Editing a minibinder against a Eubacteriales sortase

Target sortase, possibly a single domain of the protein: MTSYKGKNDYLSIPSIGLALPVMQQWSYPGLKIAPGRYSGSLYTDDLVIAGHNYARHFSPLTQLTVGTEVLFVDMNDNTWHYAVSDTEVLQPTQIEEMAVKTPENNWDLTLFTCTTTGQARYALRCVRTDE

Starting binder, 63 residues: SQEELTEDLDDAFKVAAELHGGNHAEVLKTVLEVAADLVEEDGYEAEDVLEAFKEAYKEYLAQ

Backbone model:
């Protein structure tokens, strides 16, 4: 587990041993370090997190299947529980559309891979399970 | 280039310092993980990455 002192949110996916801090705002330099919030929030059920396609970051998301547990621990040490509900392969031009929650889709949390050139490749849709 | 590599690690120290609130041990650990990724994922030579890391760390300590 990466270290933090309650100053950062973090993402945990126990089935693959992933535990990463989540920066409050993503950036291209920051992606080498940790995933970051792209848009949305926990409270509006539309949180989107960008992460680099590295083995220590979001590359392993492609191993996950529907139903896999995903945990988000906020800065107040509250744990938000999610399960994977869908996966998508993304075209580079789909980033903005991918991040918009519509009445027709059900996701509450989205994780997507992004390269240092800004090309998204894979998105994991999650629904909250502890409401 | 070696200059580009050093700049990447300078940026990594800055971001890690923001992430860890000035906890120097966690900053070092985080940037070492970035260095490992540069070698393993991006194909840089370990010796070049270590040299760049040393230069970036000296700059980090000077601040």
């Amino acid at each position: 587990m990466t270290s933090y002192k309650g100053k950062n949110d973090y993402l945990s996916i126990p089935s693959i041993g992933l535990a990463l801090p989540v920066m409050q705002q993503w950036s291209y330099p920051g992606l080498k370090i940790a995933p970051g919030r792209y848009s949305g929030s926990l409270y509006t059920d539309d949180l989107v997190i960008a992460g680099h396609n590295y083995a220590r970051h979001f590359s392993p998301l492609t191993q996950l299947t529907v139903g896999t547990e995903v945990l988000f621990v906020d800065m107040n040490d509250n744990t938000w529980h999610y399960a994977v509900s869908d996966t998508e392969v993304l075209q580079p031009t789909q980033i903005e559309e991918m991040a918009v929650k519509t009445p027709e889709n059900n996701w509450d949390l989205t994780l997507f891979t992004c390269t240092t050139t800004g090309q998204a490749r894979y998105a994991l849709r999650c629904v909250r399970t502890d409401e | 280039s070696q200059e580009e590599l050093t700049e990447d690690l300078d940026d990594a120290f800055k971001v890690a310092a923001e992430l860890h609130g000035g906890n120097h041990a966690e900053v070092l650990k985080t940037v070492l993980e970035v260095a490992a990724d540069l070698v393993e994922e991006d194909g840089y030579e370990a010796e070049d990455v270590l040299e760049a890391f040393k230069e970036a760390y000296k700059e980090y300590l000077a601040q």

The site combines a helical stretch of the target, including Pro29, Gly30, Lys32 and Ile33, with its strand residue Pro21 and loop residues such as Asn8 and Tyr54. From here on, target residues are marked as such, and all others belong to the binder. All structures and binding outcomes here are computed predictions, not measurements.

In the starting binder's first helix, Val15 rests on target Gly30 and Ile33, and Leu19 on target Asn8 and Pro21. In the second, Thr30 and Val34 meet target Ile33, while Asp37, Glu41 and Asp42 gather at target Tyr54. Each mutant is made from, and compared with, the incumbent: the best design so far.

What does p.Asp8Tyr/p.Leu19Val/p.Asp37Asn do to the starting design?

Result: Predicted binding is far weaker, and the mutant cannot be placed reliably. Valine shortens the side chain resting on target Pro21, and asparagine lacks the charge that pairs Asp37 with target Arg56. Either could matter, as could the bulky tyrosine near target Lys32.

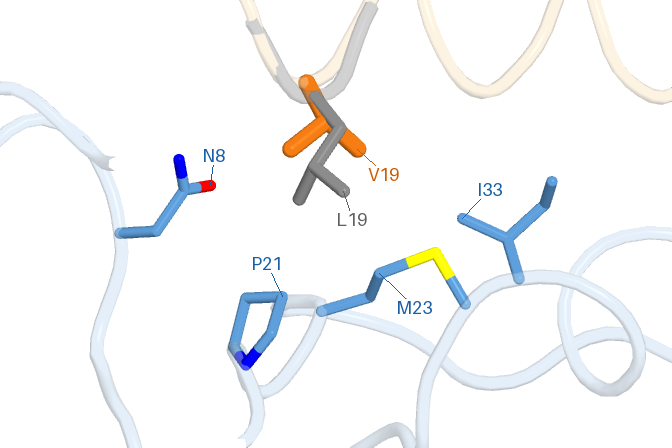
The p.Leu19Val edit on the earlier pose, old side chain gray and new orange, with target Asn8, Pro21, Met23 and Ile33 blue. These views use one predicted model apiece and draw its polar contacts as dashes; the text counts only contacts that most of the models share.

How does p.Leu38Tyr/p.Glu51Asp fare?

Result: It is predicted to bind much worse, with no dependable placement. Neither Leu38 in the second helix nor Glu51 in the third holds a steady target contact beforehand, so the contacts leave this unexplained.

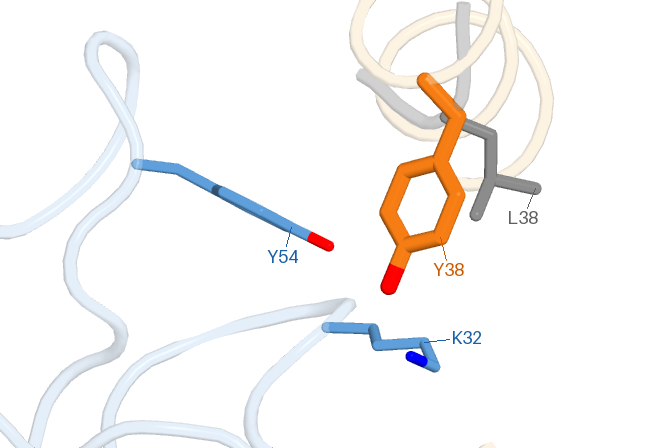
The p.Leu38Tyr edit on the earlier pose, with target Lys32 and Tyr54.

What follows from p.Leu32Arg/p.Leu38Tyr/p.Glu45Asp?

Result: Predicted binding is far stronger, and this mutant becomes the incumbent. Tyr38 now lies against target Lys32, whose long side chain suits an aromatic face, while Arg32 and the loop residue Asp45 make no lasting contact. The binder shifts, bringing Asp8 and Asp11 onto target Pro29, and Asp37 trades its salt bridge to target Arg56 for one to target Lys32. The previous mutant also carries Tyr38, so the tyrosine alone cannot take the credit.

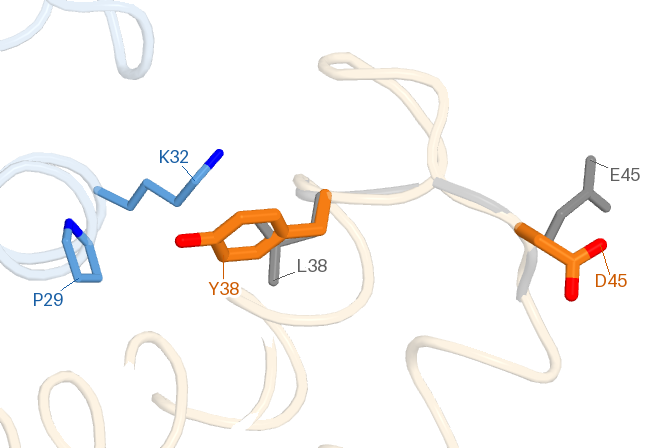
The p.Leu38Tyr/p.Glu45Asp edits, old binder laid onto the new pose, with target Pro29 and Lys32.

In the first helix, what is the effect of p.Glu18Phe/p.Leu19Lys?

Result: The mutant is predicted to bind far worse and finds no convincing position. In the incumbent, Glu18 touches target Met23, and Leu19 sits against target Tyr4 and Pro21. A charged lysine plausibly suits that nonpolar patch poorly, though the phenylalanine may contribute.

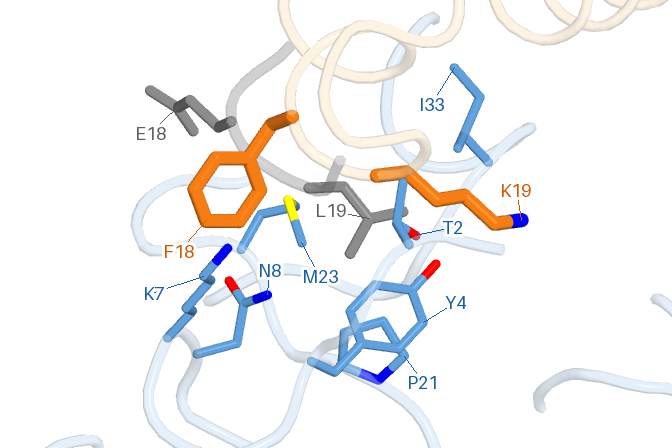
The p.Glu18Phe/p.Leu19Lys edits with target Tyr4, Asn8, Pro21 and Met23.

In the second helix, what about p.Val34Ile/p.Asp42Arg?

Result: Predicted binding is much weaker, and the arrangement is uncertain. Asp42 forms a salt bridge with target Lys32 and a hydrogen bond with target Thr116, so arginine may replace attraction with repulsion. Isoleucine also adds bulk where Val34 meets target Lys32 and Ile33.

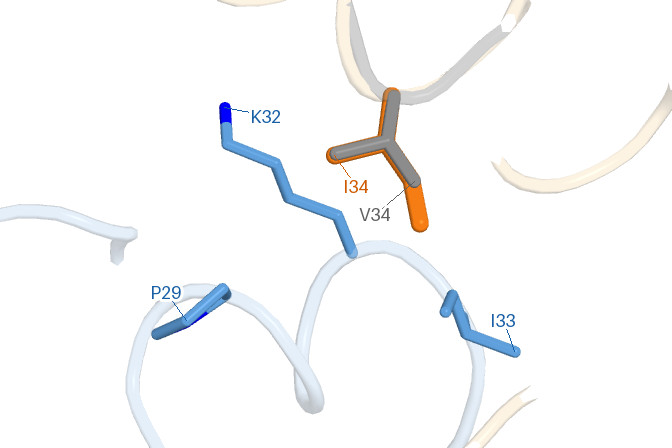
The p.Val34Ile edit on the earlier pose, with target Pro29, Lys32 and Ile33.

How does p.Tyr38Val/p.Asp42Asn compare?

Result: It is predicted to bind far worse, without a trustworthy pose. Both edits alter partners of target Lys32, removing a ring and a negative charge, which suggests that the hold on this lysine matters.

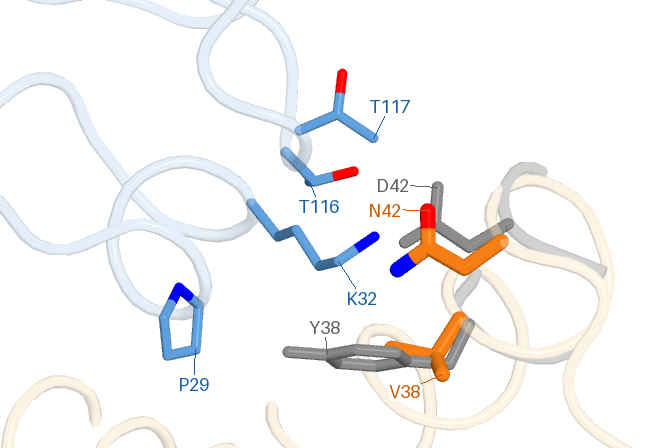
The p.Tyr38Val/p.Asp42Asn edits on the earlier pose, with target Pro29, Lys32 and Thr116.

What happens with p.Asp8Phe/p.Tyr38Glu?

Result: Predicted binding is far weaker, and no clear complex emerges. Glutamate could in principle pair with target Lys32, but it lacks the tyrosine's flat packing surface. Phenylalanine may also be too large where Asp8 meets target Pro29.

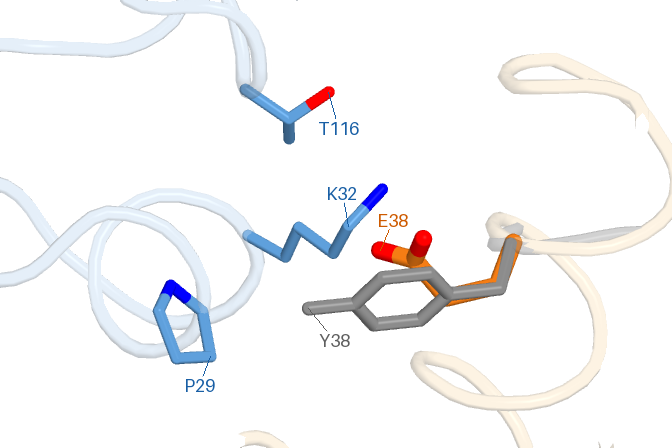
The p.Tyr38Glu edit on the earlier pose, with target Pro29, Lys32 and Thr116.

Where does p.His20Trp/p.Val34Glu lead?

Result: The mutant is predicted to bind much worse. Whereas His20 only grazes the target, Trp20 reaches target Pro21 and makes a backbone hydrogen bond to target Tyr4. However, the binder shifts, and Asp8 and Asp11 leave target Pro29. Glu34 keeps valine's neighbours but sets a charge against nonpolar target Ile33, probably at a cost.

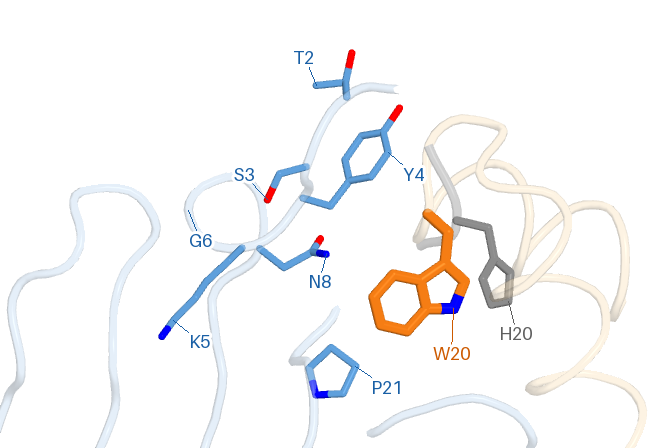
The p.His20Trp edit with target Thr2, Ser3, Tyr4 and Pro21.

What does p.Asp37Glu/p.Asp42Tyr change?

Result: Predicted binding is far weaker. Glu37 preserves the aspartate's salt bridge to target Lys32 and hydrogen bond to target Tyr54. Tyr42 offers that lysine a hydrogen bond in place of a salt bridge and loses target Thr116, making position 42 the likelier cause.

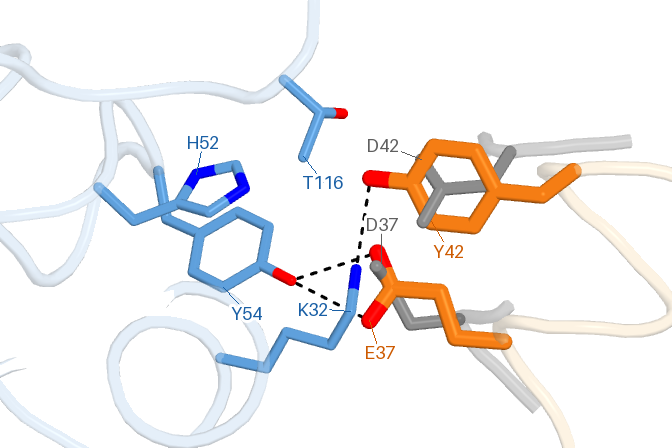
The p.Asp37Glu/p.Asp42Tyr edits with target Lys32, Tyr54 and Thr116.

How does the design respond to p.Asp11Glu/p.Asp37Ser?

Result: It is predicted to bind better, and both edits are carried forward. The longer Glu11 keeps its hydrogen bond to target Ser27 and its contact with target Pro29, and now also packs against that serine. Ser37 hydrogen-bonds to target Lys32, while Glu41 takes over the salt bridge to it and the hydrogen bond to target Tyr54, perhaps because serine leaves room. Tyr38 also reaches target Tyr28.

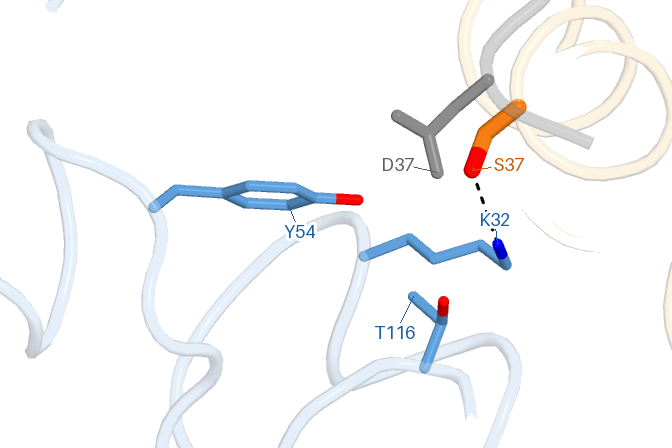
The p.Asp37Ser edit with target Lys32, Tyr54 and Thr116.

What comes of p.Ser37Asp/p.Tyr38Val?

Result: Predicted binding is much weaker, with the binder's position unresolved. Both original residues lie against target Lys32. Since an earlier incumbent accommodates Asp37, suspicion falls mainly on losing the ring at position 38.

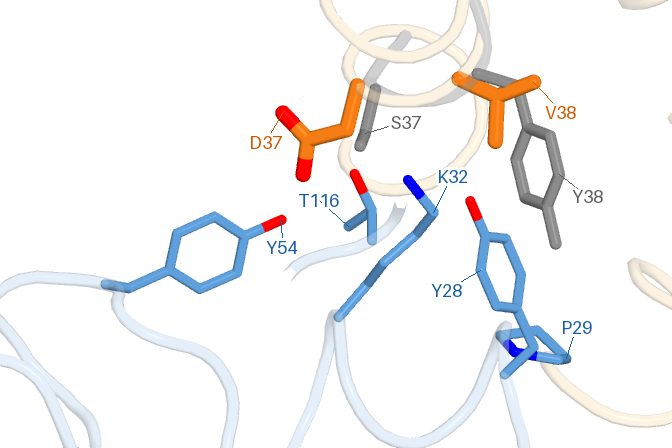
The p.Ser37Asp/p.Tyr38Val edits on the earlier pose, with target Tyr28, Lys32 and Tyr54.

What is the outcome of p.Glu3Lys/p.Asp8Ile?

Result: Predicted binding is stronger, giving a new incumbent. Ile8 touches target Pro29 as aspartate does, but a hydrocarbon side chain probably suits that nonpolar ring better. Position 3 has no steady contact either way, though its charge reversal could contribute. Elsewhere, Glu18 gains a hydrogen bond to the backbone of target Gln24 and Leu19 regains a backbone hydrogen bond to target Asn8, while Tyr38 and Asp42 let go of target Tyr28.

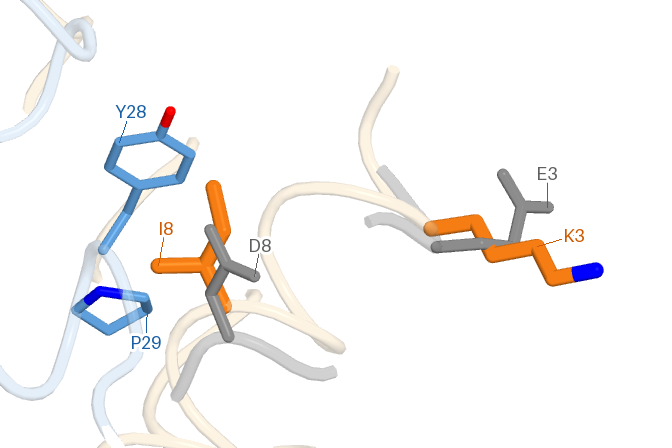
The p.Glu3Lys/p.Asp8Ile edits with target Tyr28 and Pro29.

How does p.Ala12Arg/p.Glu18Asn/p.Glu26Asp turn out?

Result: It is predicted to bind far worse and lacks a reliable pose. Arginine may crowd target Pro29 and Ile33, which Ala12 just brushes, and asparagine may be too short to reach target Met23 and Gln24 as Glu18 does. Glu26 has no regular target partner to lose.

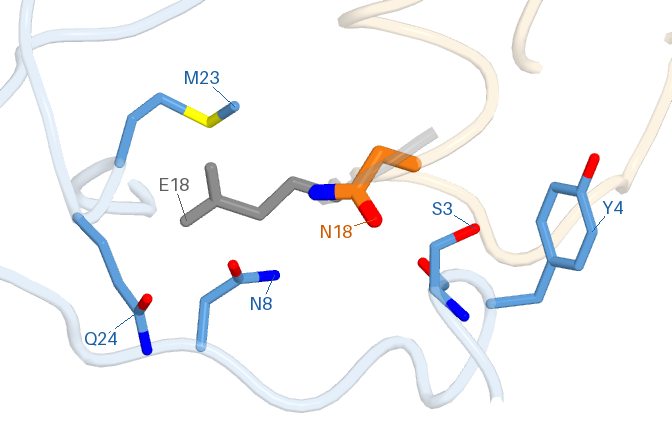
The p.Glu18Asn edit with target Asn8, Met23 and Gln24.

What does p.Ile8Leu/p.Gly22Ser do?

Result: Predicted binding is about the same, and the incumbent stays. Leucine covers target Pro29 as isoleucine does, consistent with their similar chemistry. In the loop, Ser22 gives up only a glancing contact with target Tyr4.

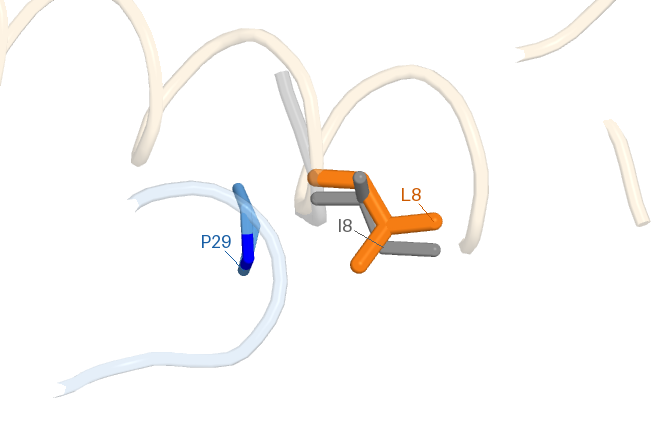
The p.Ile8Leu edit with target Pro29.

How does p.Ala12Leu/p.Glu18Arg/p.Leu19Thr perform?

Result: This mutant is predicted to bind much worse. Leu12 gains packing against target Pro29 and Ile33, but Arg18 loses the hydrogen bond to target Gln24, and Thr19 leaves target Asn8, Pro21 and Met23 for target Tyr4 and Ile33. The binder shifts and Val34 comes off target Ile33, so the new contacts apparently fail to repay the losses.

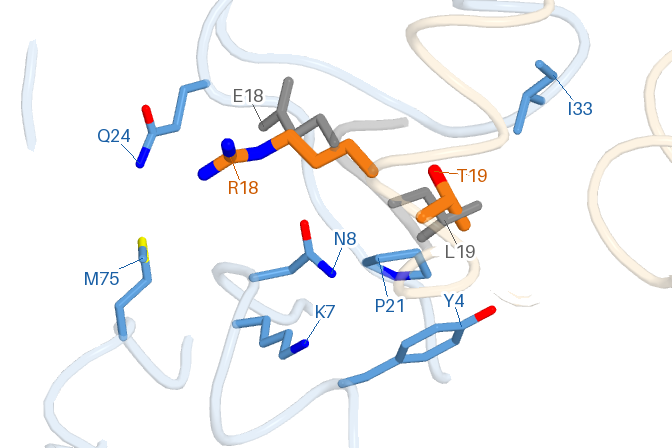
The p.Glu18Arg/p.Leu19Thr edits with target Tyr4, Asn8, Pro21, Gln24 and Ile33.

What is the effect of p.Ala16Gly/p.Leu19Val/p.Tyr38Phe?

Result: Predicted binding is far weaker. Phe38 still lies on target Lys32, but Val19 loses target Asn8 and Met23, and in the shifted pose Glu11 leaves target Ser27 and Pro29. Gly16 drops a faint contact with target Ile33 and may loosen the first helix. The edits' separate shares are unknown.

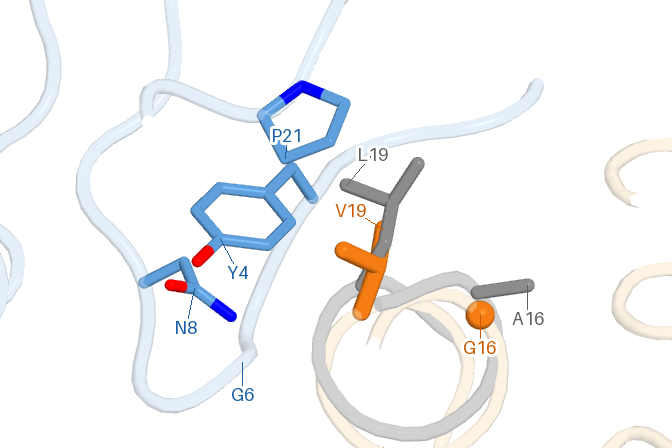
The p.Ala16Gly/p.Leu19Val edits, old binder laid onto the new pose, with target Tyr4, Asn8 and Pro21.

What follows from p.Glu18Tyr/p.His20Trp?

Result: The design is predicted to bind far worse. Trp20 settles against target Tyr4, Leu20 and Pro21, but Tyr18 gives up target Met23 and Gln24. The binder moves, pulling Ile8 from target Pro29 and Glu11 from target Ser27. Both Trp20 mutants lose contacts there, hinting that the large ring draws the helix out of place.

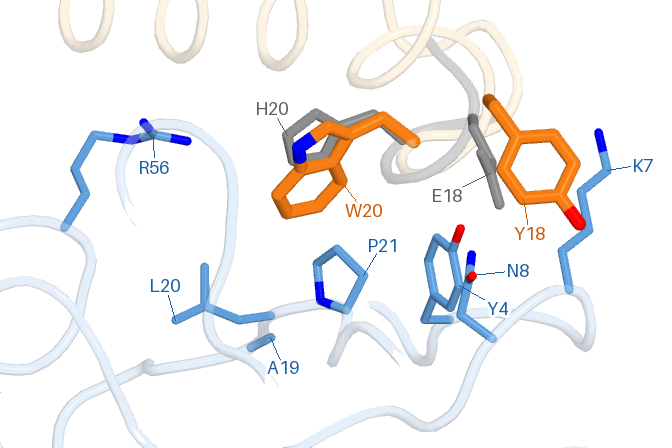
The p.Glu18Tyr/p.His20Trp edits, old binder laid onto the new pose, with target Tyr4, Asn8, Leu20 and Pro21.

How does p.Ile8Leu/p.Tyr38Ala fare?

Result: Predicted binding is much weaker. The binder sits differently, with Leu8 still on target Pro29 and Ala38 touching that proline instead of target Lys32. Because Leu8 appears harmless in an earlier mutant, the missing ring is the more probable cause.

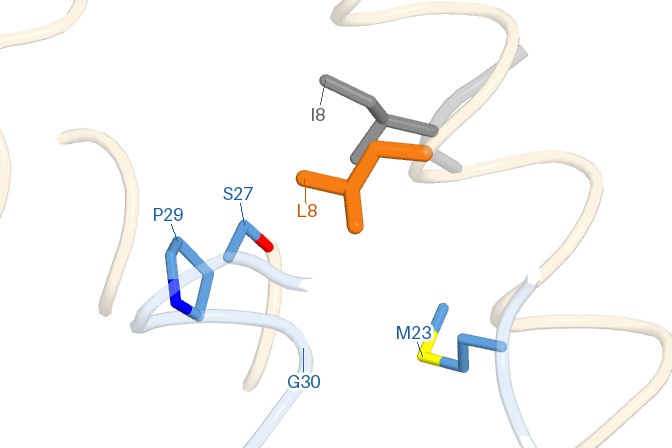
The p.Ile8Leu edit, old binder laid onto the new pose, with target Met23, Ser27, Pro29 and Gly30.

The best design overall carries p.Glu3Lys/p.Asp8Ile/p.Asp11Glu/p.Leu32Arg/p.Asp37Ser/p.Leu38Tyr/p.Glu45Asp and is predicted to bind far better than the start, with a confidently modelled interface.

Final binder: SQKELTEILDEAFKVAAELHGGNHAEVLKTVREVAASYVEEDGYDAEDVLEAFKEAYKEYLAQ

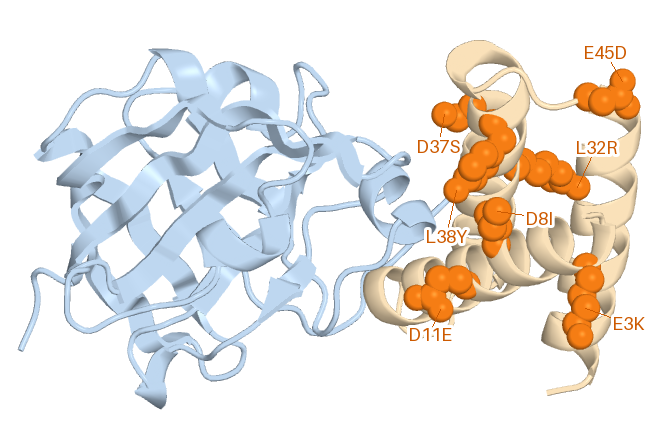
The whole final complex, target pale blue and binder pale orange, with side chains that differ from the start as orange spheres.

Along the first helix, the predictions favor a medium aliphatic residue, isoleucine or leucine, at position 8 against target Pro29, with Val15 and Leu19 covering the nonpolar surface of target Pro21, Met23 and Ile33. Glutamates at 11 and 18 supply hydrogen bonds to target Ser27 and the backbone of target Gln24, and Asn23 in the following loop rests on target Tyr4.

Along the second helix, they favor Thr30 and Val34 against target Ile33 and a cluster around target Lys32: a small polar serine at 37, a tyrosine ring at 38, and acids at 41 and 42, with Glu41 also engaging target Tyr54.

They disfavor mutants that remove the ring at 38 or the charge at 42, replace Glu18, shorten or charge Leu19, enlarge or charge Val34, or put bulk at 12 or 20. Since every mutant combines edits, these preferences are inferences. Added contacts tend not to help predicted binding when they come at the expense of the existing hold on the target's helical stretch.